Biochemist: The target is a DUF4286 domain-containing protein from Porphyromonas, possibly just one domain of it: MDKYIYNITFHVSKAVSKEVLEYIKTSLIPIWNGYSHWDTPRLMRVHTPQEDVEAFALQYEVKSIDRLSEFNEHTDKALLLLLDAYPQKVMPFSVLMQEEVWDA

The starting design is a 76-residue minibinder: MSERERIEERLFELLREYAREKGREVSDEDLREFAAFMRRIGYGDPDNPDKLFEMFDTALSLFGSLSAALRFSGLR

The predicted pose of the binder on its target:
Amino acid sequence: MDKYIYNITFHVSKAVSKEVLEYIKTSLIPIWNGYSHWDTPRLMRVHTPQEDVEAFALQYEVKSIDRLSEFNEHTDKALLLLLDAYPQKVMPFSVLMQEEVWDA
Amino acid sequence: MSERERIEERLFELLREYAREKGREVSDEDLREFAAFMRRIGYGDPDNPDKLFEMFDTALSLFGSLSAALRFSGLR
Repeated sequence: MDKYIYNITFHVSKAVSKEVLEYIKTSLIPIWNGYSHWDTPRLMRVHTPQEDVEAFALQYEVKSIDRLSEFNEHTDKALLLLLDAYPQKVMPFSVLMQEEVWDA
Repeated sequence: MSERERIEERLFELLREYAREKGREVSDEDLREFAAFMRRIGYGDPDNPDKLFEMFDTALSLFGSLSAALRFSGLR
């Protein structure tokens, strides 16, 4: 069975990055954990050379690719509340990844 | 012309007019690449462009240029 990871990376102005990270931890993740199409959240700081921008990646293991088709990040209320609270300070990028297997 | 190319051309036209209205100096090359990126990640609905424009403004606010936004997103 193929393993899929949903990754969303938040690029955030340093001016609000502490507040945005707190929202992700205390509001977004608890709500998103309730969705049935994924589980196993991982939240990571992404180290980049940008001077005034921080980046955080949130990943979920996808349980059902078919159920994931019902998720629309552009209408998700928890995500929209974050974007609307910090206008022009948060830019999310999402990608669906599939685990590749190799011999080491 | 494929459907993908038609959508991206329409998004480019919308972004170019928006940039002009806002007095932003951005190259056509950068606008085309940004339009393609927005379509690929789901912000490219030419019939409802408000989110496209919001992402354009956010990219400039955070990164200073569309080229920088594309580079730091890992797509360039």

How does it sit?

Structural biologist: Mostly against a target strand. Binder F34, M55, T58 and A59 gather around target M91, while binder F37, I41 and S73 meet target F93. Binder L62 and F63 reach toward target H11. These structures and all the binding changes are computational predictions, not observations.

Biochemist: What does M55→Q do to the binder?

Structural biologist: Predicted affinity falls, and the mutant cannot be placed reliably. M55, in helix 3, lies against target M91, and a polar amide probably suits that greasy contact poorly. The starting design remains our template, the best so far.

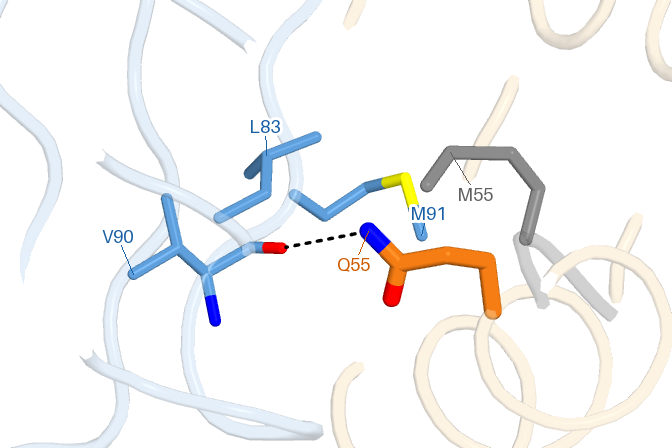
M55→Q near target L83, V90 and M91, with the old side chain gray, the new one orange and target residues blue. In every panel, a dashed line is a polar contact in that particular model; a bond that most other predictions lack is treated as absent in the text.

Biochemist: And F37→L + F72→A?

Structural biologist: Predicted affinity rises sharply, and this becomes the template. In helix 2, L37 keeps the contact with target F93. In helix 4, F72 rested on target P49 and Q50, whereas alanine only grazes the target. Binder M38 gains target M91, and binder R40 hydrogen-bonds to the target's S94 backbone, though some other contacts go. Less bulk may let the binder settle differently, but neither swap can be credited alone.

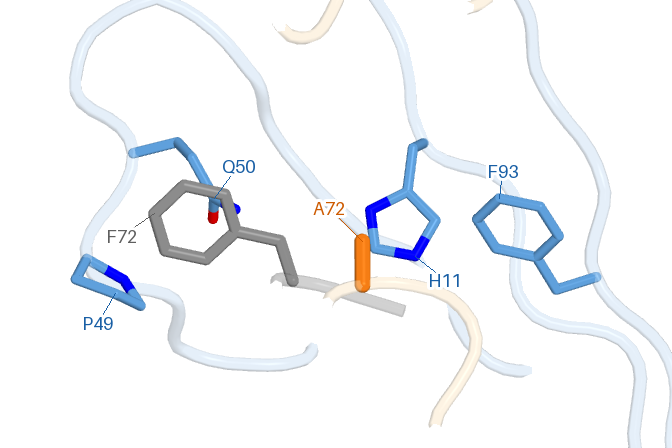
F72→A with target H11, P49, Q50 and F93.

Biochemist: What about Y43→R, in the loop after helix 2?

Structural biologist: It is superior by the score and carries forward into the template. Tyrosine touched target L83 and P92. Arginine lays its long chain along target L80 and L83 and forms a salt bridge with D84, so it seems to suit a hydrophobic patch edged by negative charge. Binder I41 also picks up target P92, and binder L75 target V95.

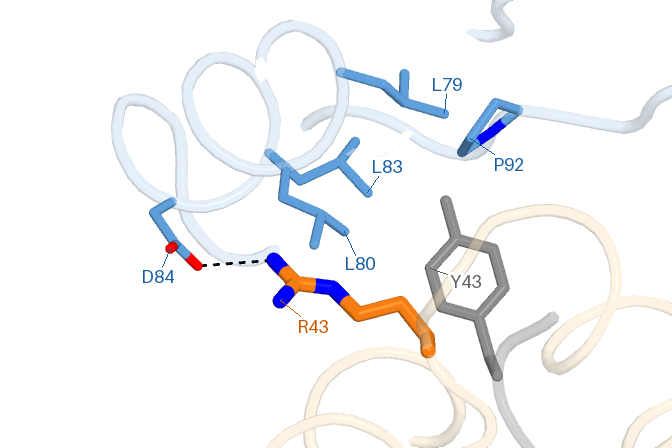
Y43→R with target L80, L83, D84 and P92.

Biochemist: How does I41→E + L62→H fare?

Structural biologist: Predicted affinity falls steeply, with no dependable pose. I41 covered target P92, and L62 nestled among target S13, V53, K89 and V90. Both swaps make a hydrophobic contact polar, so either could be responsible.

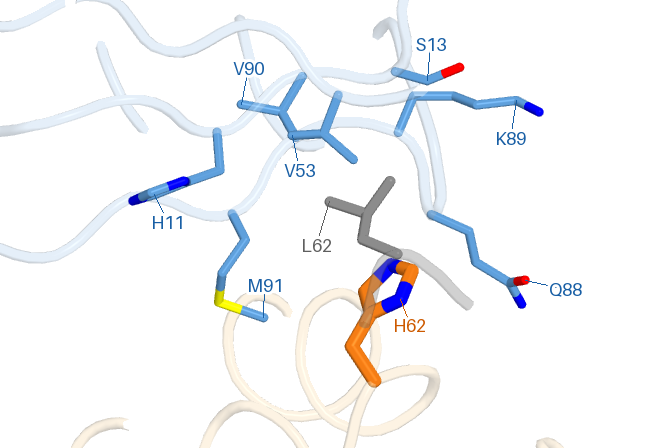
L62→H, with the mutant laid onto the template's pose, near target S13, V53, K89 and V90.

Biochemist: Suppose we take M55→F + L75→F.

Structural biologist: That is inferior by the score. F55 keeps target M91 and adds L83 and P92, but F75, near the binder's tail, lets go of target V95. The binder's R40 hydrogen bond disappears too. Wider contact at one position evidently doesn't guarantee a better design.

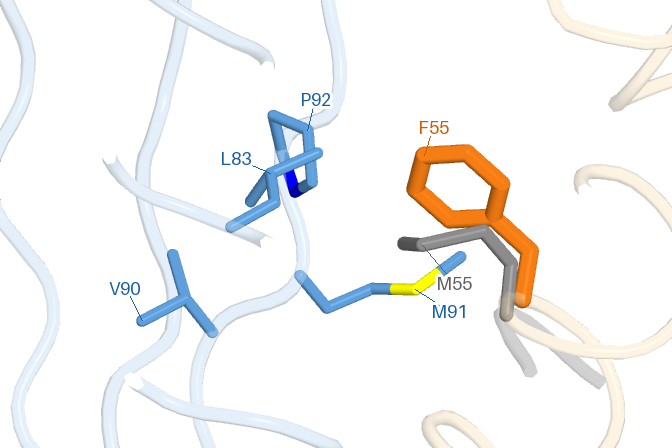
M55→F with target L83, V90, M91 and P92.

Biochemist: And L75→K alone?

Structural biologist: Predicted affinity falls. Leucine leaned on target V95, while lysine finds no lasting partner. That small nonpolar contact appears to be worth keeping.

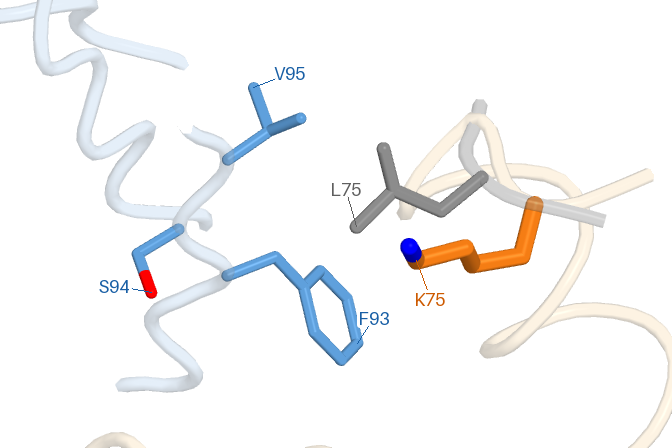
L75→K with target F93, S94 and V95.

Biochemist: What happens with A69→I in helix 4?

Structural biologist: There is a large fall in predicted affinity, and the binder's placement becomes uncertain. Alanine only brushed target F93, yet there may be no room for a bigger, branched side chain.

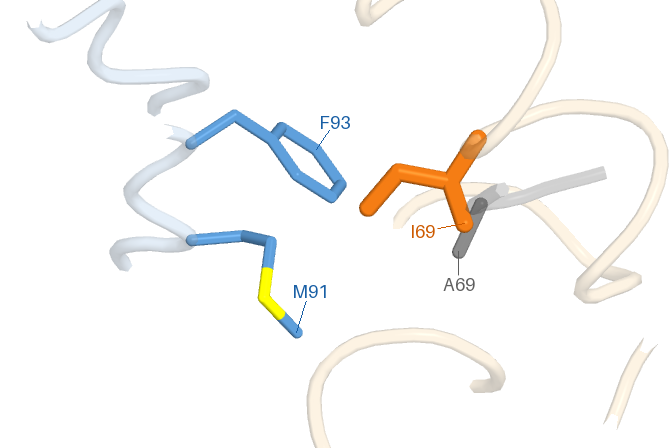
A69→I with target M91 and F93.

Biochemist: How about R43→K + F63→V?

Structural biologist: The mutant is far inferior by the score. Lysine keeps arginine's contacts with target L80, L83 and D84. In helix 3, F63 spanned target H11 and M91, but valine reaches only H11. Binder K51 also loses its salt bridge to target D84. I suspect the missing ring, though this pair can't establish that.

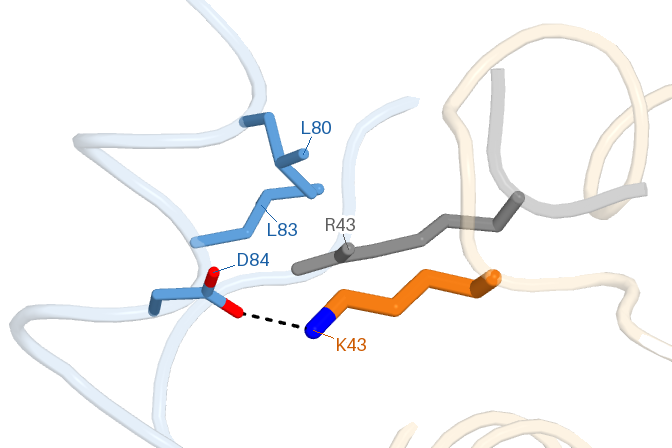
R43→K with target L80, L83 and D84.

Biochemist: What comes of M38→F + A69→V?

Structural biologist: Predicted affinity falls a long way. M38 touched both target M91 and F93, and the stiffer phenylalanine holds neither. V69 does meet target F93, but binder R43 trades target D84 for D76. Added bulk at either position may shift the binder.

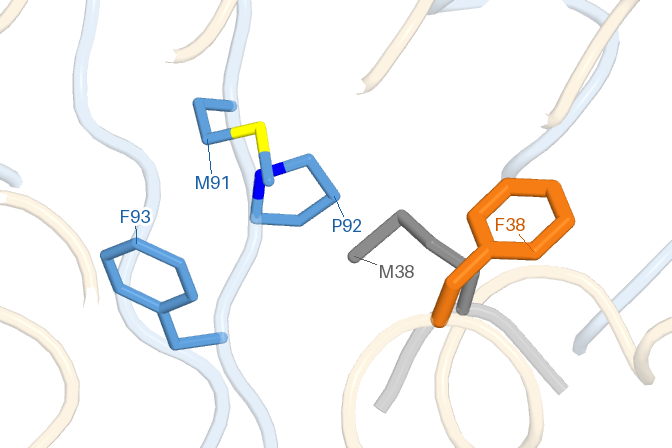
M38→F with target M91, P92 and F93.

Biochemist: And L37→F + S73→L?

Structural biologist: By the score it is much inferior, and no trustworthy pose emerges. L37 and S73 both bordered target F93, so enlarging them together plausibly crowds that ring.

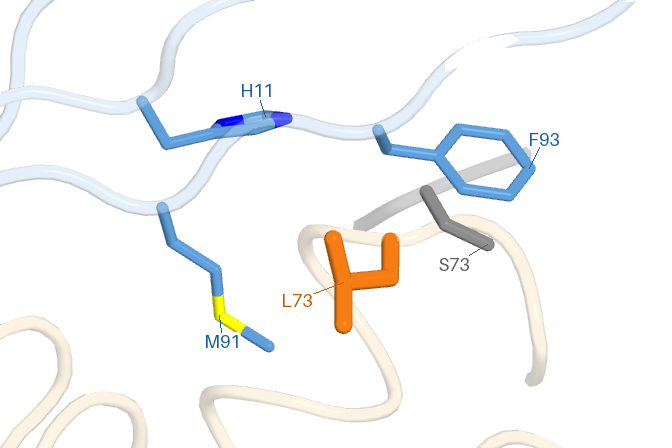
S73→L with target H11, M91 and F93.

Biochemist: Where does S73→V + L75→F land?

Structural biologist: Predicted affinity falls heavily. V73 adds target H11 to serine's contact with F93, but F75 again leaves target V95. The binder's R40 hydrogen bond and R43 salt bridge to D84 both vanish, and the two swaps' shares can't be separated.

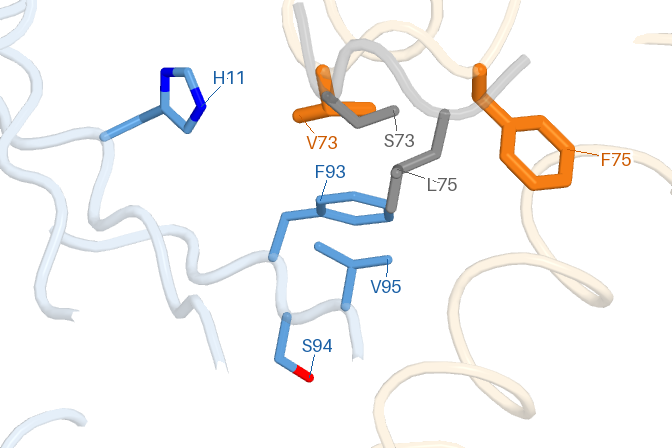
S73→V + L75→F with target H11, F93, S94 and V95.

Biochemist: What about G42→Y + S73→I?

Structural biologist: It is inferior by the score, by a wide margin. The loop glycine hardly reached target L80, whereas tyrosine contacts target P92 and hydrogen-bonds to its backbone. I73 adds target H11. However, binder I41 moves from target P92 to F93, and R40 loses its hydrogen bond. The new contacts seem to come at the expense of existing ones.

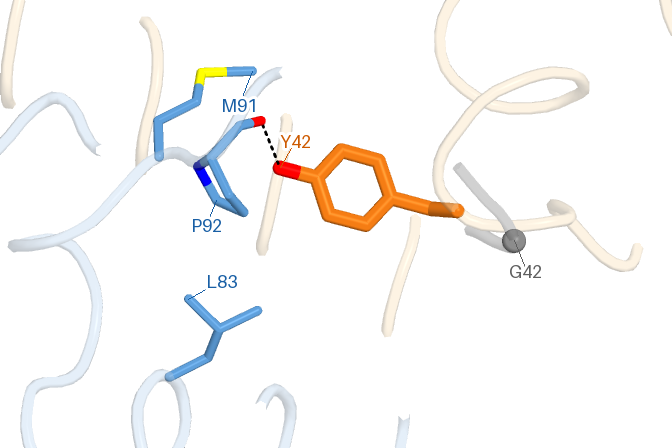
G42→Y, with the old binder laid onto the new pose, near target L83, M91 and P92.

Biochemist: What does T58→V do in helix 3?

Structural biologist: Predicted affinity falls. Valine touches target Q88 and M91 just as threonine did, so the contacts don't explain it. The two are similar in shape, which hints that the hydroxyl matters.

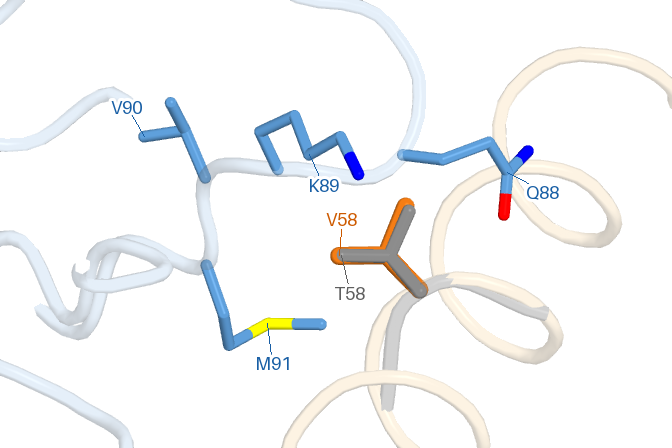
T58→V with target Q88, K89, V90 and M91.

Biochemist: And T58→L?

Structural biologist: Here the fall in predicted affinity is large. Leucine adds target K89 and V90, but binder L62 loses target K89, and K51 loses its salt bridge. Beyond lacking the hydroxyl, leucine may intrude on its neighbors.

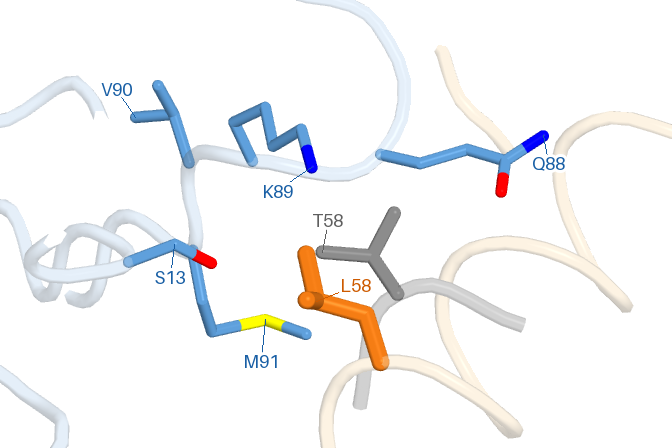
T58→L with target Q88, K89, V90 and M91.

Biochemist: How does F63→S compare?

Structural biologist: It is far inferior by the score. Serine gives up target M91 and only skims H11. Binder L62 picks up target H11, but that apparently can't replace the ring's broad surface.

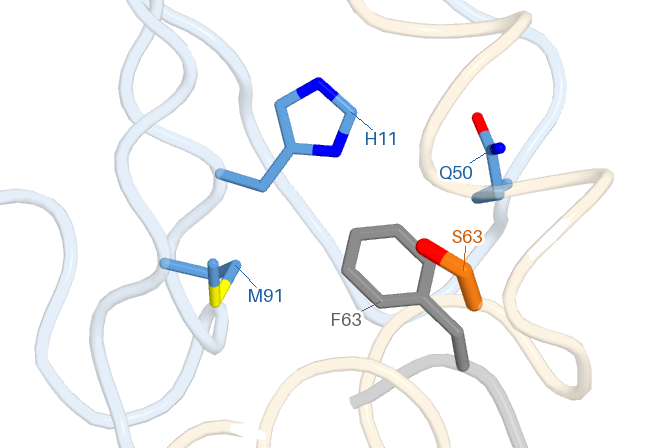
F63→S with target H11, Q50 and M91.

Biochemist: What about D57→P?

Structural biologist: Predicted affinity falls sharply, and the pose is unresolved. Aspartate had only a glancing contact with target Q88. The likelier cause is structural, since proline lacks a backbone NH and could disrupt helix 3, which carries much of the interface.

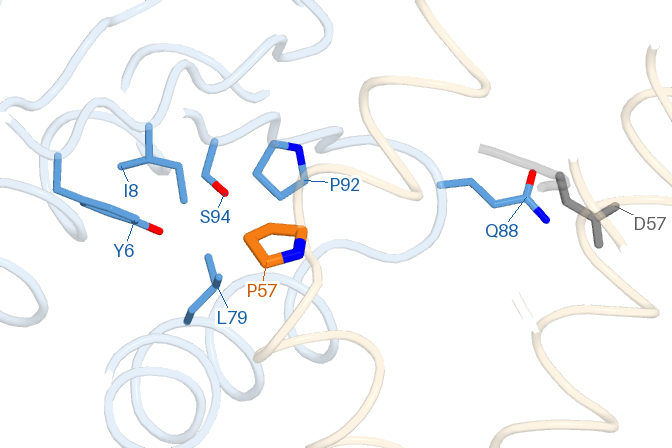
D57→P, with the mutant laid onto the template's pose, with target residues including Q88, P92 and S94.

Biochemist: And A69→E?

Structural biologist: The score makes it much inferior. Where alanine just reached target F93, glutamate presses against M91, putting a charge by a nonpolar surface. The binder's R40 hydrogen bond and L75 contact are lost. With isoleucine and valine in mind, size looks like the shared problem.

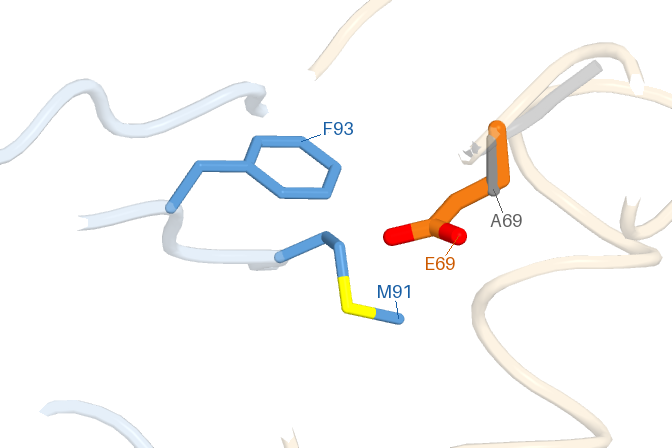
A69→E with target M91 and F93.

Biochemist: What is the result for A72→V + L75→A?

Structural biologist: A steep fall in predicted affinity. V72 sits against target H11 and F93, where alanine made only light contact with H11 and Q50, and A75 no longer holds target V95. Crowding, the lost contact or both could account for it.

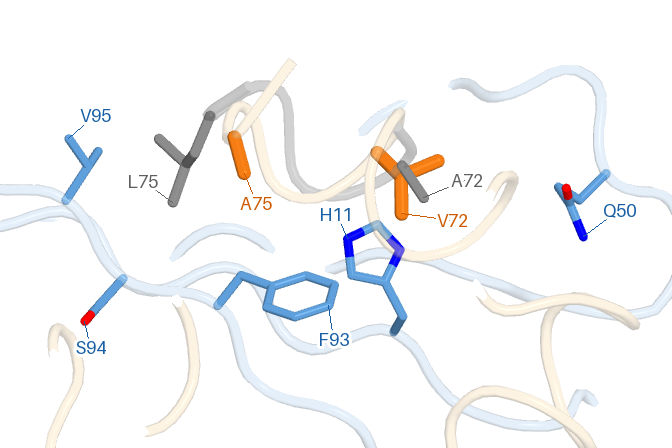
A72→V + L75→A with target H11, Q50, F93 and V95.

Biochemist: And F63→L?

Structural biologist: Predicted affinity falls greatly. Leucine retains target H11 but misses M91, which binder T58 also loses. As with valine and serine, the smaller side chain fails to span both target residues, suggesting that hydrophobicity alone is not enough.

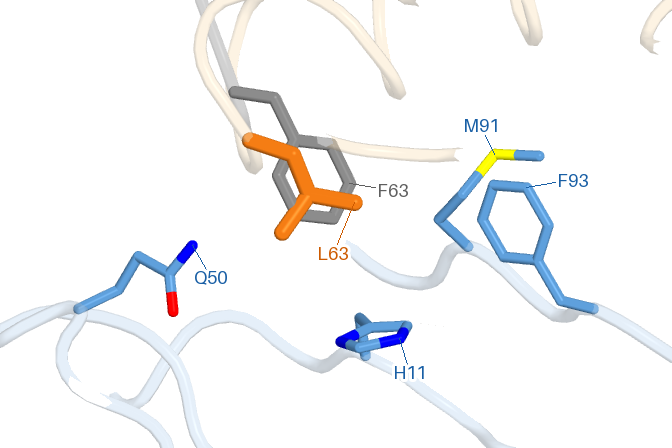
F63→L with target H11, Q50, M91 and F93.

Biochemist: So which design is best overall?

Structural biologist: The one carrying F37→L + F72→A + Y43→R. Its predicted affinity is far above the start's, and its interface is modelled with confidence: MSERERIEERLFELLREYAREKGREVSDEDLREFAALMRRIGRGDPDNPDKLFEMFDTALSLFGSLSAALRASGLR

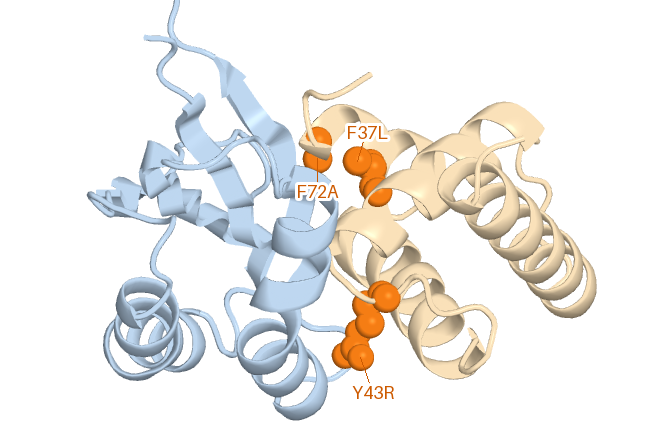
The whole final complex, with the target pale blue, the binder pale orange and side chains that differ from the start as orange spheres.

Biochemist: What does this target want from a binder?

Structural biologist: The predictions favor a close, largely hydrophobic fit over target M91, P92 and F93, supplied by binder F34, L37, M38, I41 and M55. They favor an aromatic ring at binder 63 spanning target H11 and M91, threonine at 58, and leucines at 62 and 75 to cover target V53 and V95. At the edges, binder R40 bonds to the target's S94 backbone, and a long, positive side chain at binder 43 lies over target L80 and L83 and joins binder K51 in pairing with target D84.

Near target F93, they favor small residues: alanine at binder 69 and probably A72 and S73, although those two only changed alongside other swaps. The things to avoid are extra bulk there, polar replacements for hydrophobic contacts, a smaller side chain at 63 and proline within helix 3.